A phenylalanine on a β-strand, offering both its ring and its backbone to a partner, marks the site on this target, a DUF3168 domain-containing protein from Rhodobacterales. The binder is an antibody Fv. All structures and effects on binding described here are computed, not measured.

Target sequence: MSHELRPFIELVKQVVETQLSPALVHNLSVKEDVDADGDPIFRIVVVFEAEKDRLDPDRVVGLARHLRNHLVESEDDWDESVLERFPIFSFMTAEEADAAA

Starting design: VH: DVQLQESGPSLVKPSQTLSLTCSVTGDSIAGKFWSWIRKFPGNRLEYMGYVLSKSLKGYNPSLKSRISITRDTSKNQYYLDLNSVTTEDTATYYCANGELTYWGQGTLVTVSA VL: DIVLTQSPATLSVTPGNSVSLSCRASQSIGINLHWYQQKSHESPRLLIKYASFLRSGIPSRFRGRGRGTRFRLSINSVETEDFGMYFCQQAEKVPYTFGGGTKLEIK

Structure prediction before any mutation:
């Protein structure tokens, strides 16, 4: 993992934990990637502890928007290499992540 | 390349359940949001709802308890069920990914006696 | 629900001229607005994401601007393939909503 991504990863953690509260985030990974059109993205995988009644689906579906709104509001703090990439989220439970390992 | 394809009946009688399938190729549906949208005669688009998992789904309040969106990751498909349809549910139905970047071709469903 | 109002409802233009389409939101949506083109018998085609970001593969004559409640889509030097319906869509709040559309037609 590039050290230039550490501040961005910390921001992603903060946003995800805020929006998914009180659900627990078990792990989080961030990769630079491209989508099917070739547009630059961050591919973000969130591994969470599943408690059905604790997650608000509307907050989960809005994570990418919340993250990018924060980046836009503080754009002077971020390198263009961060600002040009769109966040794309995927989700799995800790159990699903263990089965994939 | 991500591709989505709607399938299901083109004609449904009033009071029945409209059931559609979206088949996704080029990407796994697991861990991501997937959507249904419909377009009424007269060019009005309505977002119907989304699904990520059994517990992570959301529906347009306008459809309330009539709608159900489900998925089957082993088939890489997700589904729309709309109960108690009326002629006002006549529309072209589209499946799309959560970001609404990739859309299926659409399927016209007519609700008629 | 967030209401999107598009204007004009119909816009007639001679190919080669430029146009601007308007979308107004009933409350602030930041930059969370997308623009779609839909031609007859086709699915919606995403043109602009997040108010101003041109999707890869979309011609550079398309440009989006706006923030908050007022957004515009510009098409410089309209080509014959550009005629059709244009919709804005907000992604600020579920349920996502669409504008009523602007029909771009040949003058």
């Amino acid at each position: 993992m590039s050290h230039e991504l550490r501040p961005f990863i910390e921001l992603v953690k903060q946003v995800v934990e805020t929006q998914l509260s009180p659900a627990l985030v078990h792990n989080l990974s961030v990769k630079e990637d491209v989508d099917a059109d070739g547009d630059p993205i961050f591919r973000i995988v969130v591994v969470f502890e599943a408690e059905k009644d604790r997650l608000d689906p509307d907050r989960v579906v809005g994570l990418a928007r919340h993250l990018r709104n924060h980046l836009v509001e503080s754009e002077d703090d971020w390198d263009e290499s961060v600002l040009e990439r769109f966040p794309i989220f995927s989700f799995m439970t800790a159990e699903e992540a263990d089965a994939a390992a | 390349d991500v591709q989505l394809q709607e399938s299901g009946p083109s004609l449904v009688k009033p009071s029945q359940t409209l059931s559609l399938t979206c088949s996704v190729t080029g990407d796994s549906i697991a861990g991501k949001f997937w959507s249904w949208i419909r377009k009424f005669p007269g060019n009005r688009l309505e977002y119907m709802g989304y699904v990520l998992s059994k517990s992570l789904k959301g529906y347009n309040p306008s459809l309330k308890s009539r709608i159900s969106i489900t998925r089957d990751t082993s088939k890489n498909q997700y589904y729309l069920d709309l109960n108690s349809v009326t002629t006002e549910d006549t529309a072209t139905y589209y499946c799309a990914n959560g970001e609404l970047t990739y859309w299926g071709q659409g399927t016209l469903v007519t609700v008629s006696a | 629900d967030i209401v999107l109002t598009q204007s004009p409802a119909t816009l007639s233009v001679t190919p080669g001229n430029s146009v601007s389409l308007s979308c107004r939101a009933s409350q602030s949506i930041g930059i969370n607005l997308h623009w779609y083109q839909q031609k007859s018998h086709e699915s919606p085609r995403l043109l602009i994401k997040y108010a101003s970001f041109l999707r890869s593969g979309i011609p550079s004559r398309f440009r989006g601007r706006g923030r908050g409640t007022r957004f515009r889509l510009s098409i410089n030097s309209v080509e014959t393939e550009d005629f059709g319906m244009y919709f804005c869509q907000q992604a600020e709040k579920v349920p996502y909503t669409f504008g009523g559309g602007t029909k771009l037609e040949i003058k």

Binder residues are labelled HC (heavy chain) or LC (light chain) and numbered sequentially along each chain, not by an antibody scheme. Unlabelled residues belong to the target. At the start, the HC covers that phenylalanine, F91, and the helical patch of P57, V60 and V61. The LC meets F86 and the helix bearing R65, R68 and N69. Both chains reach the acidic stretch from D35 to D39.

Scoring the first variant, HC F33Y with LC F53P, suggests poorer binding than the starting design. In CDR-H1, HC F33 lies against V60, V61 and F91, whereas tyrosine keeps only V61, perhaps because its hydroxyl is awkward in this nonpolar spot. The proline in CDR-L2 still contacts F86. LC R55 gains salt bridges, but LC K49 loses its own to D39, and hydrogen bonds to D37 and N69 disappear.

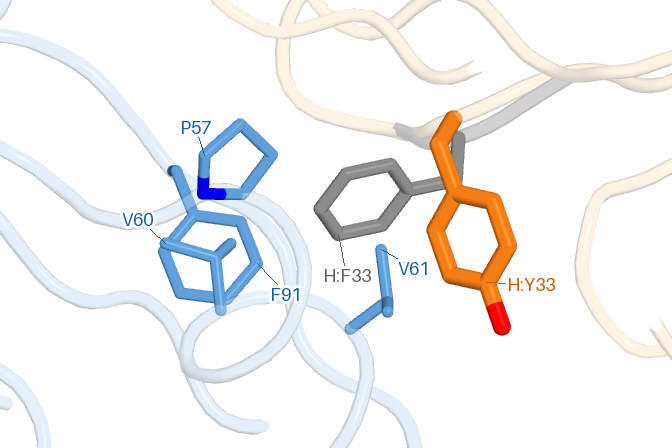
HC F33Y near P57, V60, V61 and F91, with the old side chain gray, the new one orange and target residues blue. Each close-up shows one of several predicted models, with close polar atoms joined by dashes; the discussion ignores those that don't recur across predictions.

Given HC K57S and LC Y96S, the next variant is expected to fall short of the starting design in binding. Position HC 57 only grazes P57 with either side chain, while serine in CDR-L3 gives up the faint contact of LC Y96 with V61. HC Y50 also loses its hydrogen bond to D58, so these marginal residues may help position their neighbors.

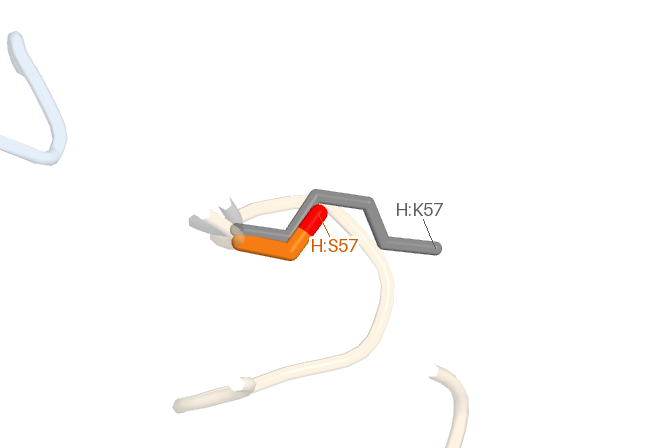
HC K57S, with no target residue close enough to be drawn.

Modeling suggests that, upon HC G31R, the binder loses affinity. Arginine keeps the backbone-to-backbone hydrogen bond that glycine makes with F91 and adds contact with F91 and M92. Since nothing is visibly lost, the contacts do not explain the result.

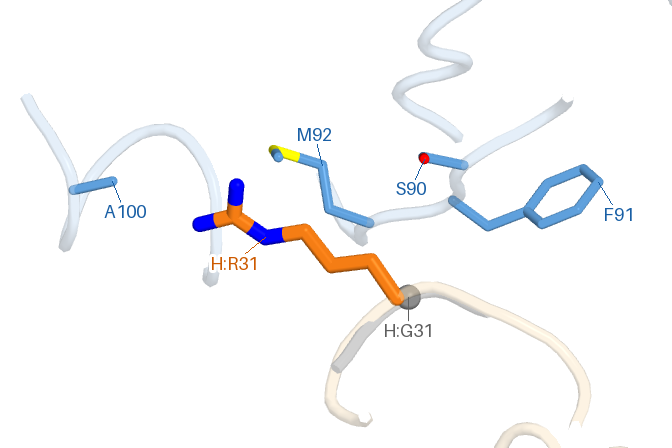
HC G31R near S90, F91, M92 and A100.

Scoring HC Y102L suggests weaker binding. This CDR-H3 tyrosine rests against A36 and D37 and hydrogen bonds to D37. Leucine, shorter and without a hydroxyl, makes no lasting contact, and the bond from the LC A91 backbone to R65 also goes. The acidic loop appears to suit a side chain that can both cover it and donate a hydrogen bond.

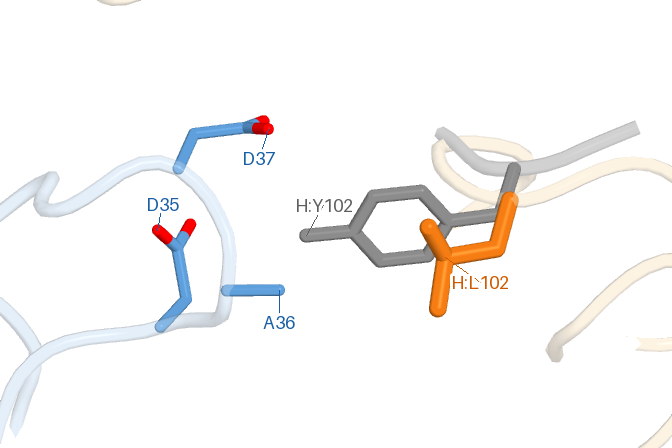
HC Y102L near D35, A36 and D37.

With HC F33G, the variant is expected to bind far less well than the starting design. No reliable arrangement of the complex emerges. Glycine removes the ring that spans V60, V61 and F91, and this single replacement points to that ring as a hydrophobic anchor.

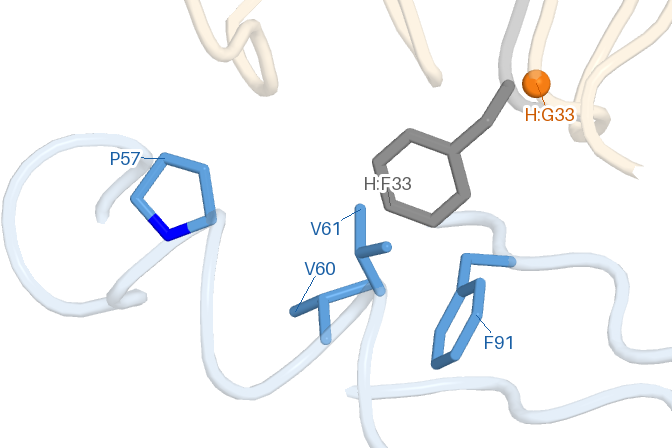
HC F33G near P57, V60, V61 and F91.

Upon HC L52D, LC Y50A, LC V94H and LC Y96M, modeled affinity drops sharply. The complex is too uncertain for new contacts to be read. A charge replaces the leucine against F91, and alanine removes the ring lying on R68 and F86. Either could be costly, but neither can be separated from the CDR-L3 replacements near D58 and V61.

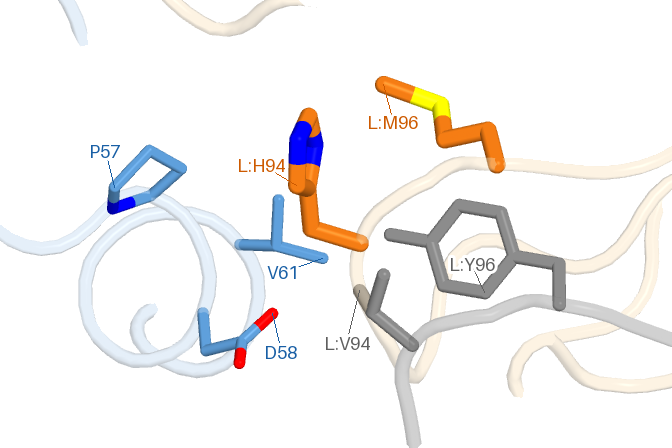
LC V94H and LC Y96M near P57, D58 and V61.

Scoring HC Y102R with LC S56K suggests poorer binding. Arginine forms a salt bridge with D37 but lacks the tyrosine's close fit against A36 and D37. The lysine keeps the backbone hydrogen bond to D39 while shifting its contact from D37 to G38. Added positive charge, although complementary to this loop, apparently does not make up for the lost fit.

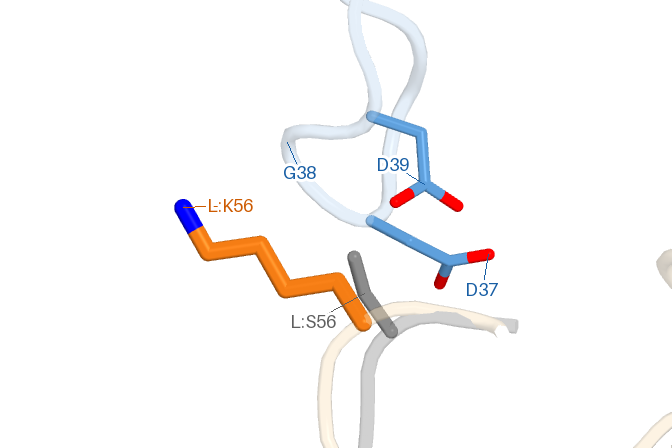
LC S56K near D37, G38 and D39.

Given HC Y50I, LC K49R, LC Y50Q and LC V94Y, the variant is expected to fall far below the starting design in binding. In CDR-H2, isoleucine keeps V61 but loses the tyrosine's contact with P57 and its hydrogen bonds to D58 and the P57 backbone. LC Q50 retains R68 but leaves F86, and HC Y102 lets go of D37. LC R49, in the framework, adds a salt bridge to D35, and LC Y94 still meets D58. The lost tyrosine rings are plausible causes, though neither is tested alone.

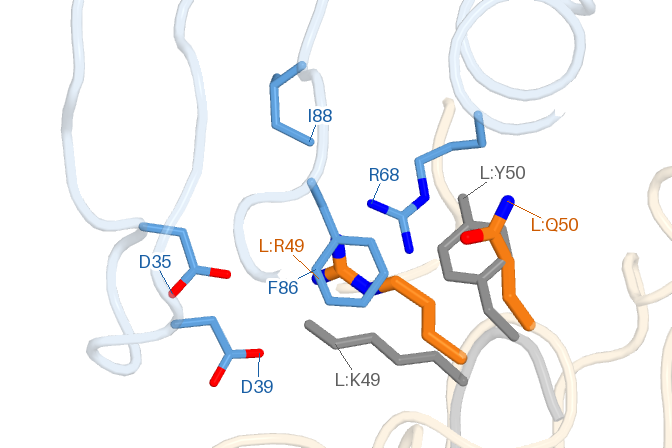
LC K49R and LC Y50Q near D35, D39, R68, F86 and I88.

Modeling suggests that, upon LC I31T, the binder gains affinity. Isoleucine in CDR-L1 sits against V72, which threonine only brushes. A smaller, polar residue may suit this edge of the interface, but no new contact accounts for the gain. This variant becomes the best design so far and the base for further replacements.

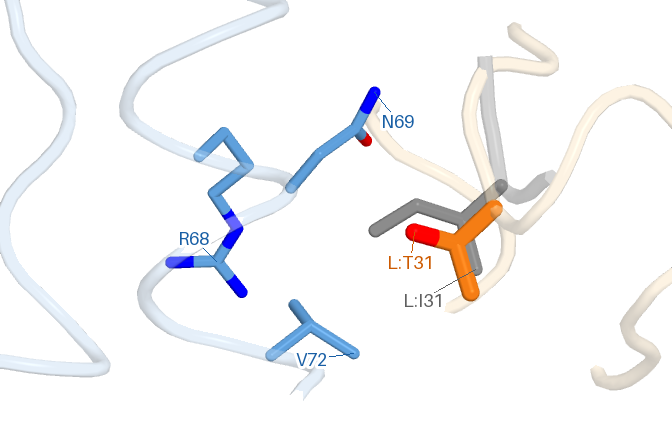
LC I31T near R68, N69 and V72.

Scoring HC F33V with LC F53I suggests much poorer binding than the best design so far. Valine reaches V61 but not V60 or F91, echoing the pattern with tyrosine. LC F53, here lying on R68 and F86, gives way to an isoleucine that scarcely reaches R68. HC K32 also ends up near R43, an unfavorable meeting of positive charges.

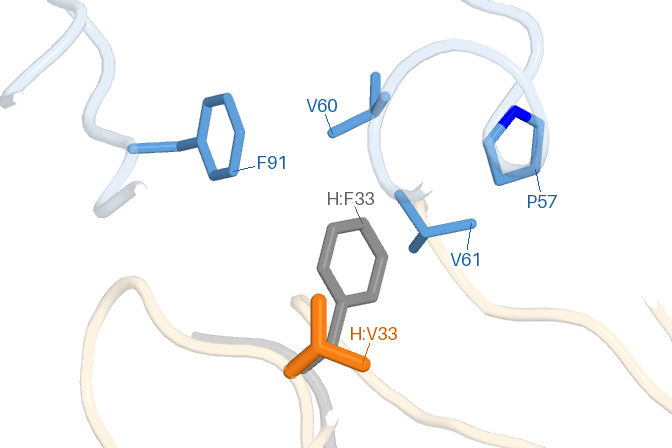
HC F33V near P57, V60, V61 and F91.

With HC Y50D, HC E99M, LC Y50F and LC R55D, the variant is expected to trail the best design so far by a wide margin in binding. It yields no trustworthy complex. The new aspartates replace residues that bonded to D58 and D37, so charge repulsion is a reasonable suspicion. The effects of changing HC E99, which contacts I88, and of removing the LC Y50 hydroxyl remain unresolved.

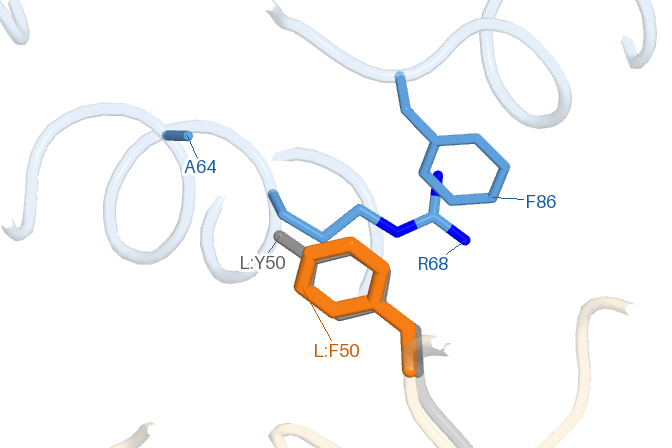
LC Y50F near A64, R68 and F86, with the variant laid onto the earlier design's pose.

Upon LC G30R and LC A91T, the binder gains predicted affinity. Arginine extends from CDR-L1 to N69, where glycine had no steady contact. In CDR-L3, LC T91 restores a backbone hydrogen bond to R65, which alanine only grazes in the best design so far. Because that bond uses the backbone, threonine may act by settling the loop. LC S56 also trades a bond to the D37 backbone for one to D39. Both replacements are carried forward, and their shares in the gain are unknown.

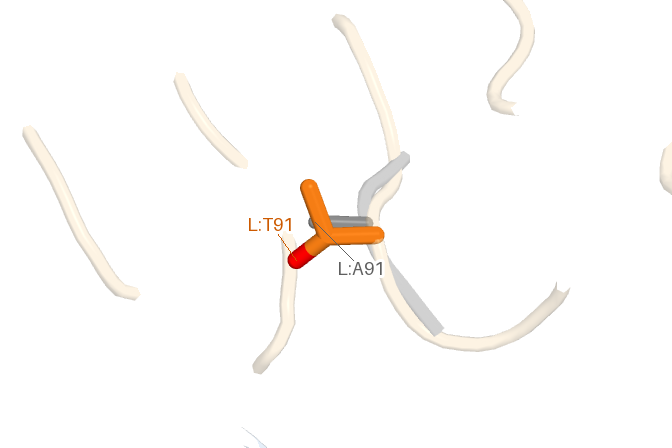
LC A91T, with no target residue close enough to be drawn.

Scoring HC G31L, HC Y50L, HC L56T and LC N32W suggests far weaker binding. HC L31 keeps the backbone bond to F91 and adds contact with F91 and M92, while LC W32 keeps R65 and N69 and reaches R68. However, HC L50 holds only V61, losing P57 and D58 as isoleucine did, and HC T56 loses L55. LC Y50 leaves R68, and HC K32 again approaches R43. Extra bulk elsewhere does not seem to offset a weakened CDR-H2.

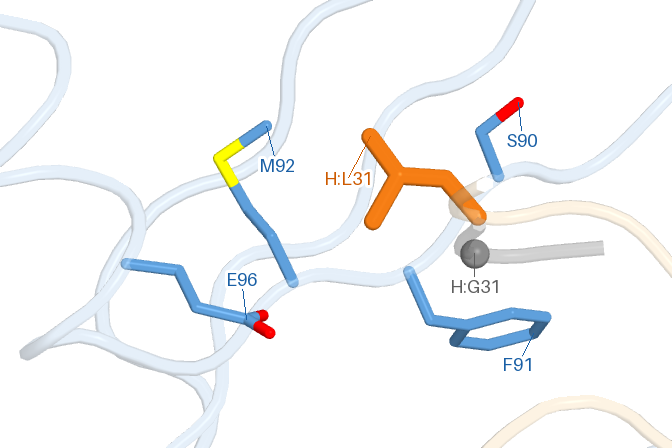
HC G31L near S90, F91, M92 and E96.

Given LC R55K, the variant is expected to roughly equal the best design so far in binding. Arginine in CDR-L2 pairs with D37, whereas lysine forms salt bridges with D35, D37 and D39. LC S56 swaps its added bond to D39 back for the D37 backbone. Either cation appears to serve here, and the replacement is not kept.

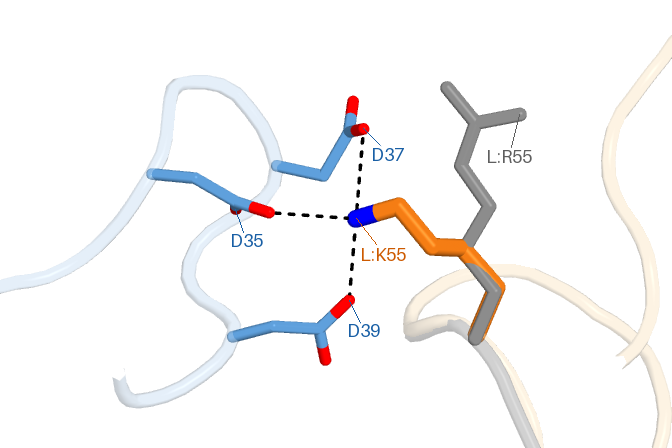
LC R55K near D35, D37 and D39.

Modeling suggests that, upon HC F33L, HC L56M, LC T31V and LC T91Q, the binder loses much of its affinity. Leucine, like valine and tyrosine at HC 33, contacts only V61. LC Q91 loses the backbone bond to R65, and HC K32 once more nears R43. Methionine adds V60 to the contacts with L55 and P57, and LC V31 regains V72, but these additions seem too small to compensate.

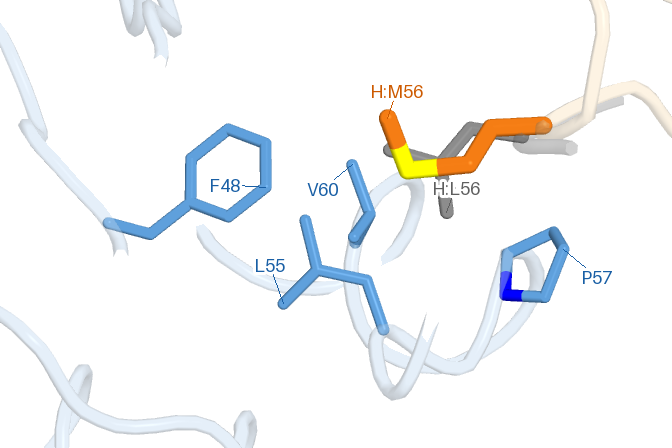
HC L56M near F48, L55, P57 and V60.

Scoring HC K32Y, HC S55E, HC G98N and LC R55K suggests better binding, and all are kept. HC K32 only skims S90, whereas tyrosine lies against F89 and S90 and hydrogen bonds to R43, turning a potential repulsion into an attraction. HC E55, like the serine before it, just brushes P57, and HC N98 adds a faint contact with V61. HC L56 now reaches V60, and LC K55 again bridges D35, D37 and D39. Since LC R55K alone makes little difference, the gain probably involves the HC replacements, with HC Y32 the likeliest contributor, though it is not isolated.

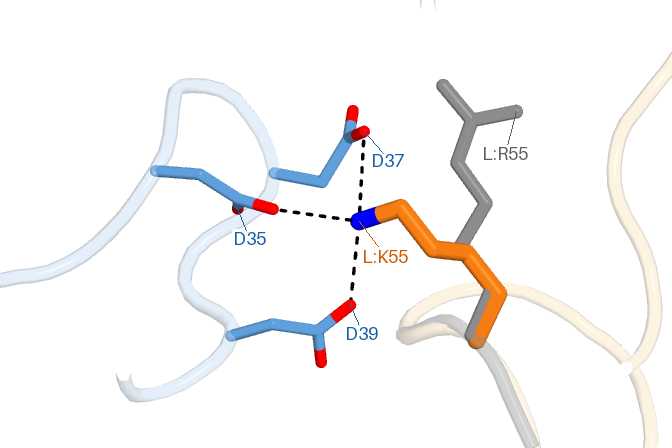
LC R55K near D35, D37 and D39.

This variant is the best overall, with a confidently modeled interface and far better predicted binding than the start. It carries HC K32Y, S55E and G98N, together with LC G30R, I31T, R55K and A91T.

Final design: VH: DVQLQESGPSLVKPSQTLSLTCSVTGDSIAGYFWSWIRKFPGNRLEYMGYVLSKELKGYNPSLKSRISITRDTSKNQYYLDLNSVTTEDTATYYCANNELTYWGQGTLVTVSA VL: DIVLTQSPATLSVTPGNSVSLSCRASQSIRTNLHWYQQKSHESPRLLIKYASFLKSGIPSRFRGRGRGTRFRLSINSVETEDFGMYFCQQTEKVPYTFGGGTKLEIK

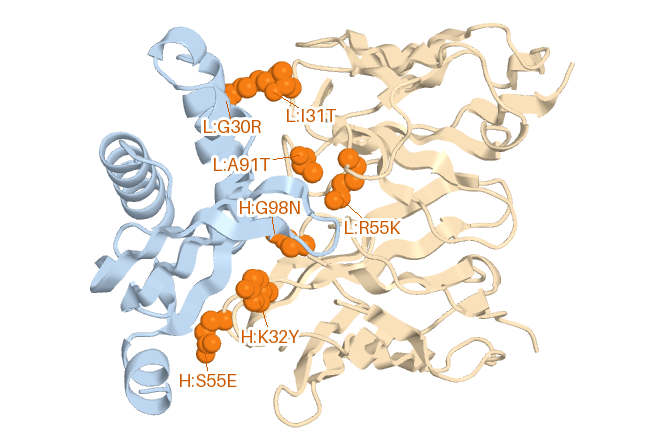
The whole final complex, with the target pale blue, the binder pale orange and side chains that differ from the start as orange spheres.

The predictions favor a hydrophobic center with well-placed polar contacts around it. The clearest preference is for phenylalanine at HC 33, spanning V60, V61 and F91. Around it they favor glycine at HC 31 for the backbone bond to F91, leucines at HC 52 and HC 56, and tyrosine at HC 50 for P57 and D58. Tyrosine at HC 32 suits R43 and F89, though this rests on a combined variant. The acidic stretch is best met by tyrosine at HC 102 and positive residues at LC 49 and LC 55, and F86 by rings at LC 50 and LC 53. Along the helix, they favor threonine at LC 31 and the pairing of LC R30 with LC T91, which engages N69 and R65.

They disfavor shrinking or replacing the anchoring aromatic residues, placing acids opposite D37 or D58, and leaving a lysine where it can drift toward R43. Additional contacts and salt bridges do not by themselves improve predicted binding, particularly when a well-fitted ring is lost.